The target is tRNA-specific adenosine deaminase from Pseudomonadota: MGVDPLIDEKWMALAIEQAKQAQEVDEMPVGAILVQNNQLISSAHNQPISNNDPTAHAEIQLLRAAGKQLNNYRLSGTVLYVTLEPCAMCLGAIVHARISCVVFGAYDQKSGVCGSCIDLPNSQCFNHSINIQGGILANKCKELLQKFFKKKRKKTEK

The starting nanobody, numbered sequentially along its chain, is: EVQLLESGGGEVQPGGSLRLSCAASGFTIRSNPMSWYRQAPGKQREWVSTIFRSGITDYAESVKGRFTISRDNAKNTLYLQMSSLRAEDTAVYYCAKPKSSVFTIFDPDTFYWGQGTLVTVKP

Predicted complex (target, then binder):
Amino acid sequence: MGVDPLIDEKWMALAIEQAKQAQEVDEMPVGAILVQNNQLISSAHNQPISNNDPTAHAEIQLLRAAGKQLNNYRLSGTVLYVTLEPCAMCLGAIVHARISCVVFGAYDQKSGVCGSCIDLPNSQCFNHSINIQGGILANKCKELLQKFFKKKRKKTEK
Amino acid sequence: EVQLLESGGGEVQPGGSLRLSCAASGFTIRSNPMSWYRQAPGKQREWVSTIFRSGITDYAESVKGRFTISRDNAKNTLYLQMSSLRAEDTAVYYCAKPKSSVFTIFDPDTFYWGQGTLVTVKP
């Protein structure tokens, strides 16, 4: 569990704000923020198309920015909020960054590895546990994704 | 191009109040998180407050309850209402806009900055 349900919803609302910025530039609307001691450290959103970079997921950009600023690749004692269940790439990065807790919004049945497609955090592949909780503001997170994919289908049907 | 112009600084007595303004051009304040920072002589620039696109606000612990960040989207202007001012609030205050949606509040290289406005709280 993150910190407090009301605090988790505040931080997820800010991650959703980042997801909306992604949507505005025709990126898949996924946003993320990193919090330490109830203070925002870093924020990012999905940008693989804009950056011509297949690894430019919200989580990856977030961790890179935070690591540079804190002069430390280990981000212990931090909570990562993301609007969509992490994929395998991002979970691996989160584990390497020693993130204490991940709070996510919508479950990703196709690519989510924190309980949907597979449950990697509870596998034998990691030698320490990471606290992961999903479903925070899940309906809002889902609505953004649904609107994006509906809009994308309209563009391709011309 | 992004331009930020702070104003409203000056000298005040302890316990006094000031309102800082930041006139923005080249972008829409409503569409961006906007922040205030300050730098006292001989110290590092420190984060003071942010107002996010949604209107959610966040404050440094040292100013919580005394400072209020706000904006006027029609005037494209960011504000900082400061009250119960103390000697340790003496600093140059800066308005800041992130260069991109990926930023950290402690990395000054990820922001566009104004020229600053000086606030002096007499001891």

All structures and binding outcomes here are computed predictions, not experimental measurements.

Would the I56L variant bind less well than the starting design, our first baseline? Yes, it is predicted to bind less well. In the binder's CDR2 loop, I56 rests against L14 on a target helix, and with leucine there is no reliable bound arrangement. The two side chains are similarly sized and oily, so shape may matter here. The edit is dropped.

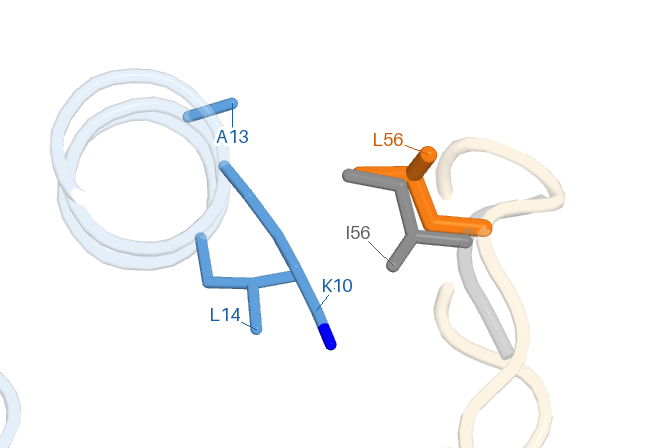
I56L beside target K10, A13 and L14, with the old side chain gray, the new one orange and target residues blue. Throughout, dashed lines are the polar contacts of just the one model drawn; the text counts only contacts that most of the models share.

How does S54H/S101M change affinity? It probably lowers it, so the baseline stays. Both binder serines make hydrogen bonds, S54 in CDR2 to target E17 and S101 in CDR3 to target H45. Bulkier replacements may disrupt these, but the variant cannot be placed confidently enough to tell.

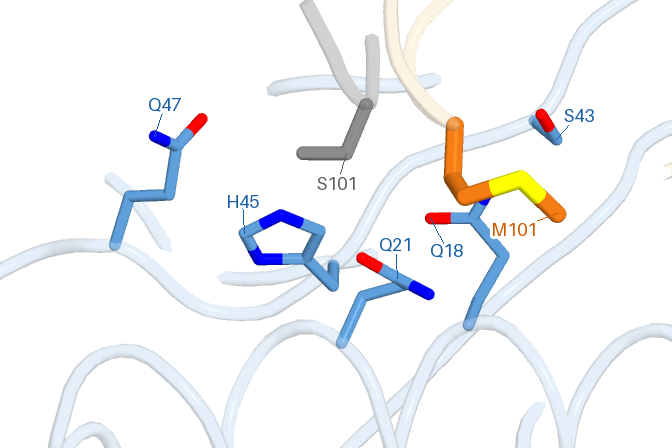
S101M near target Q18, H45 and Q47.

How does R53H/S54R look for binding? Poor: predicted binding deteriorates, and the pair is discarded. In the baseline, these CDR2 neighbors both hydrogen-bond to target E17, and R53 forms a salt bridge with target E24. The variant docks unconvincingly, hinting that an arginine one position along cannot replace that arrangement.

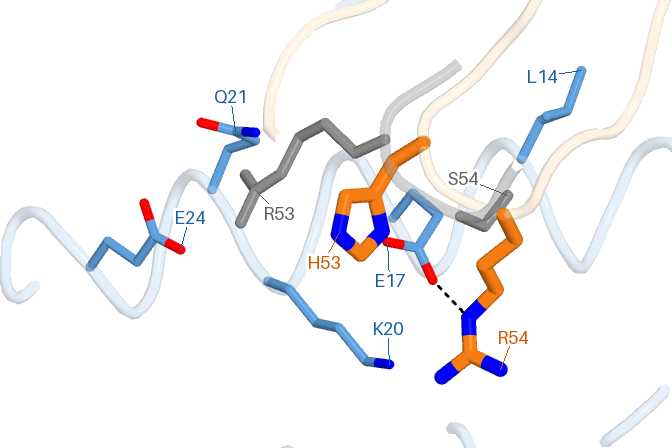
R53H/S54R facing target E17, K20, Q21 and E24.

Would D58L/S101P weaken binding? No, the variant is expected to bind better, and it becomes the baseline. In CDR2, position 58 trades a salt bridge with target K10 for hydrophobic contact with target W11. In CDR3, proline gives up serine's hydrogen bond to target H45 but nestles against that residue, while a backbone hydrogen bond forms to target Q18. Either edit could supply the gain.

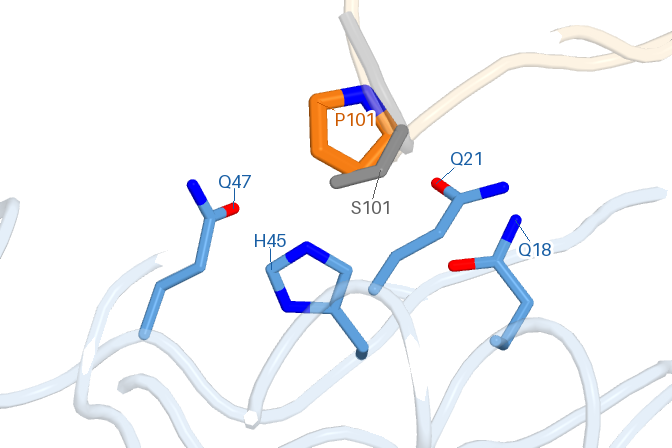
S101P among target Q18, Q21, H45 and Q47.

What does V102T/T104V do to affinity? It probably leaves it about unchanged. Within CDR3, position 102 keeps touching target A44 but loses Q61, while V104 meets target S42, A65 and Q69 as threonine did. Binder F106 and D107 lose some contact with target Q69. Valine and threonine have nearly the same shape, which may explain the tolerance. The baseline stays.

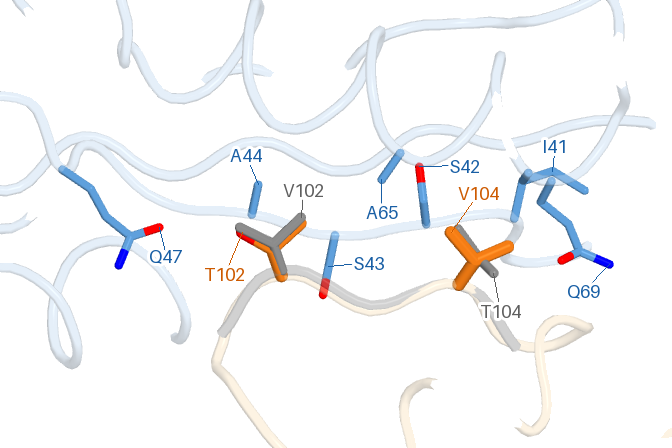
V102T/T104V near target S42, A44, A65 and Q69.

How does R53Q/F103R look for binding? Very poor, with a large predicted loss and no dependable placement on the target. Glutamine lacks the charge behind R53's salt bridge to target E24. In CDR3, F103 lies against target S43 and pairs with its backbone, where a charged arginine may fit badly. Either could be responsible, and neither is kept.

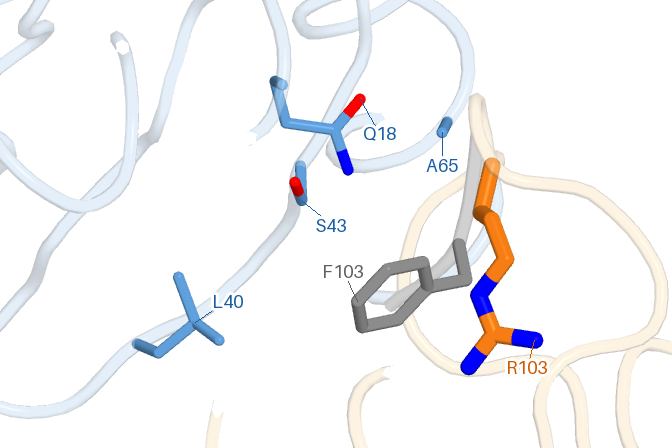
F103R laid onto the earlier design's pose, near target Q18, L40 and S43.

Would the P33I/F106N variant bind less well than the baseline? No, it is predicted to bind better, and both edits carry forward. Position 33 in CDR1 only grazes the target, at Q21 before and at E17 and Q18 after. In CDR3, N106 still touches target Q69 but lacks F106's backbone hydrogen bond to it and its contact with target I41. Binder P101 gains contact with target Q47, while binder W47, F52 and D107 lose interactions. These contacts do not readily explain the improvement.

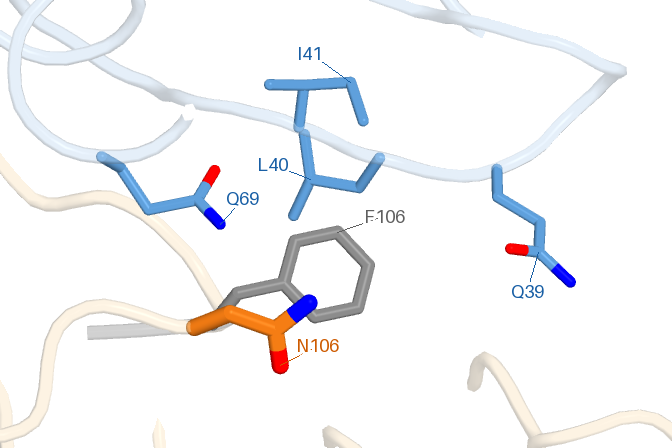
F106N beside target Q39, L40, I41 and Q69.

How does P101L/I105L change affinity? It probably lowers it sharply, so the baseline holds. P101 sits against target H45 and Q47, while I105, further along CDR3, touches target L40 and pairs with the backbone of target I41. The variant finds no convincing fit. Extra bulk at 101 or altered branching at 105 could be the cause.

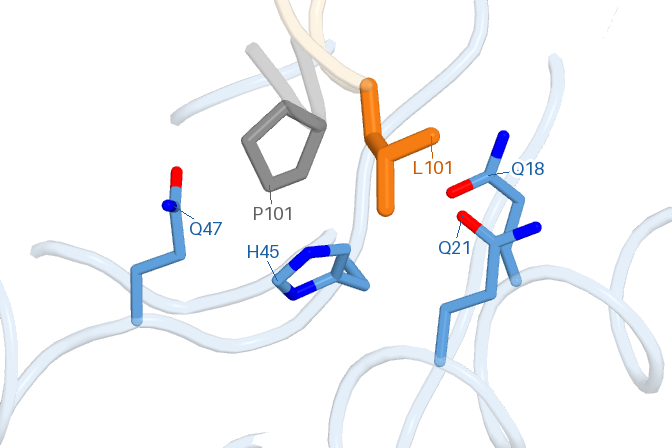
P101L near target Q18, H45 and Q47.

What is the binding outlook for F52H/I56V? Very poor: modelled binding falls steeply, and the edits are dropped. In CDR2, F52 and I56 together cover target L14, with F52 also reaching target E17. A more polar ring and a shorter side chain plausibly erode this hydrophobic patch, though the variant's position is too uncertain to show it.

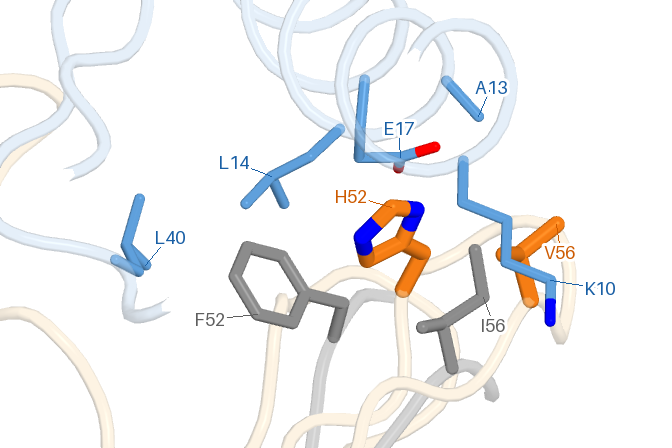
F52H/I56V around target L14, E17 and L40.

Would T104R weaken binding? Yes, by a large predicted margin, so threonine stays. It occupies a spot among target S42, A65 and Q69. Arginine loses the S42 contact and brings its positive charge close to target K68. Repulsion and bulk likely outweigh the new contacts made elsewhere in CDR3, which include backbone hydrogen bonds to target S43 and Q69.

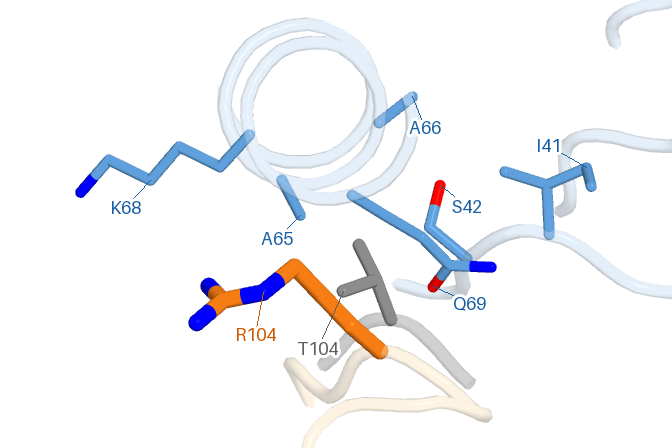
T104R among target S42, A65, K68 and Q69.

How does T110N change affinity? It probably raises it, and this step sets a new baseline. Neither threonine nor asparagine at this CDR3 position contacts the target consistently, and binder N106 stops resting against target Q69. The contacts leave the gain unexplained, although an effect on loop shape is possible.

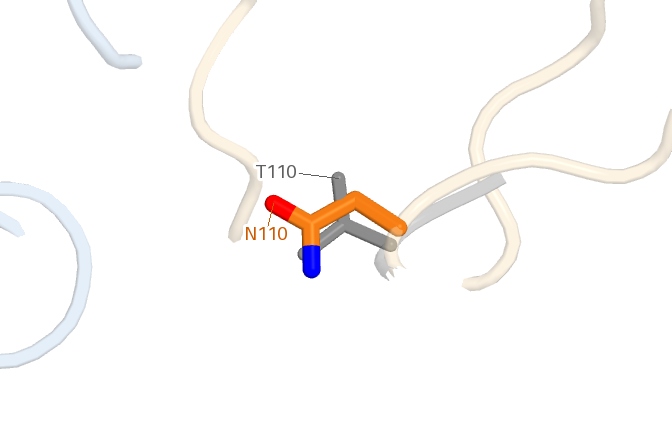
T110N, with no target residue close enough to draw.

How does F52N/F103S look for binding? Very poor, with much weaker predicted binding and no trustworthy complex. Small polar side chains replace two aromatic rings, F52 against target L14 and E17, and F103 against target S43. Lost packing surface is a likely reason, though this step cannot separate the two edits. Both phenylalanines remain.

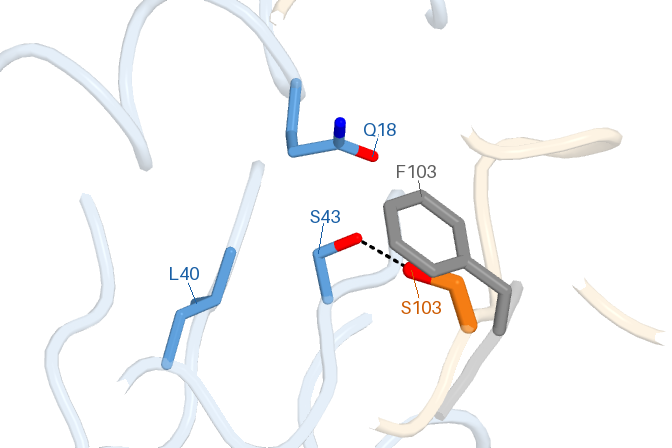
F103S near target Q18, L40 and S43.

Would the T104I variant bind less well? Yes, that is the prediction, and it is set aside. In the current baseline, T104 touches target I41 and Q69 and hydrogen-bonds to the backbone of target A65. Isoleucine contacts target S42, A65 and Q69 without that bond. Since valine also lacks a hydroxyl and is tolerated in the earlier paired step, size may be the larger problem.

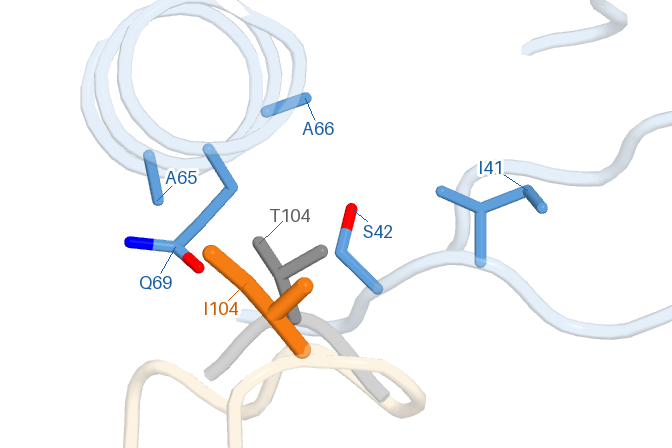
T104I among target I41, S42, A65 and Q69.

What does P101A do to affinity? It probably leaves it about the same, and proline stays. Alanine preserves both the backbone hydrogen bond to target Q18 and the contact with target H45, suggesting that a compact side chain can serve here without proline's ring.

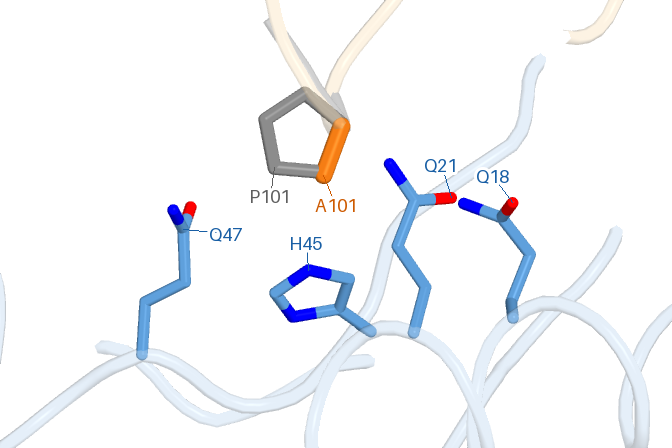
P101A beside target Q18, Q21, H45 and Q47.

How does I56W/D107L look for binding? Very poor: computed binding drops greatly, and neither edit is adopted. Tryptophan may crowd the place where I56 meets target L14, while leucine removes a charge from CDR3 where D107 touches target Q69. Without a reliable structure for the variant, both explanations are tentative.

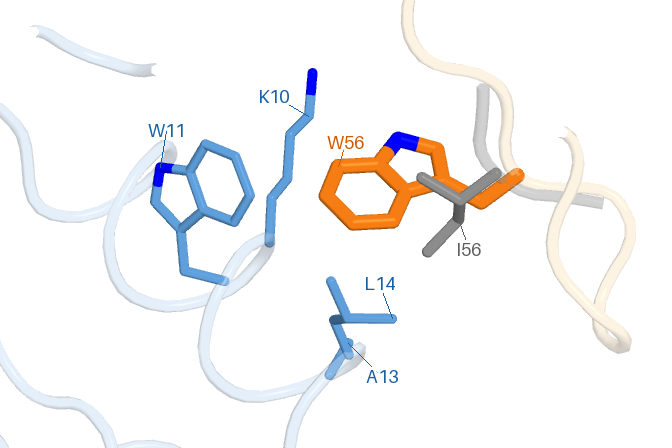
I56W near target K10, W11, A13 and L14.

The best design overall carries P33I/D58L/S101P/F106N/T110N and is predicted to bind far better than the start, with moderate confidence in its interface. Its sequence is: EVQLLESGGGEVQPGGSLRLSCAASGFTIRSNIMSWYRQAPGKQREWVSTIFRSGITLYAESVKGRFTISRDNAKNTLYLQMSSLRAEDTAVYYCAKPKSPVFTINDPDNFYWGQGTLVTVKP

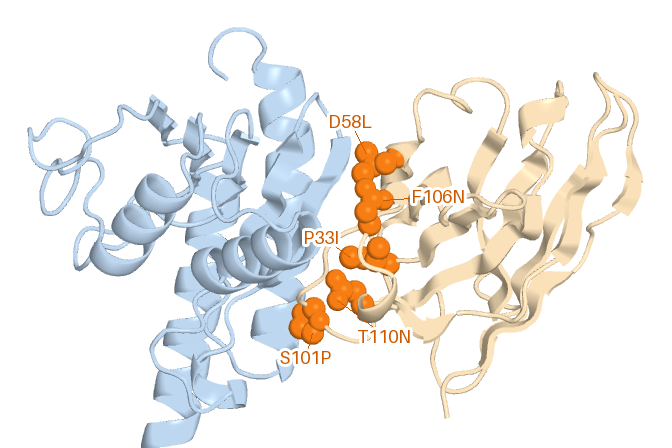
The final complex, with the target pale blue, the binder pale orange and side chains that differ from the start as orange spheres.

The predictions favor a binder that grips this target with CDR2 and CDR3. In CDR2, that means aromatic F52 and branched I56 over target L14, positively charged R53 reaching target E24, and small, polar S54 bonding to target E17. Hydrophobic L58 suits target W11 and L40, though it is never tested alone.

In CDR3, they favor keeping hydrophobic F103 and I105, whose backbones pair with the target strand at S43 and I41. Position 101 does well with a compact proline or alanine against target H45, and position 104 with something threonine-sized near target A65. Asparagines at 106 and 110 accompany predicted gains for unclear reasons. The changes to avoid are bulk or positive charge at 104, near target K68, and reshaping I56. On the evidence of paired edits, it also seems best to avoid replacing R53, putting a long side chain at 101, or swapping F52 or F103 for polar residues.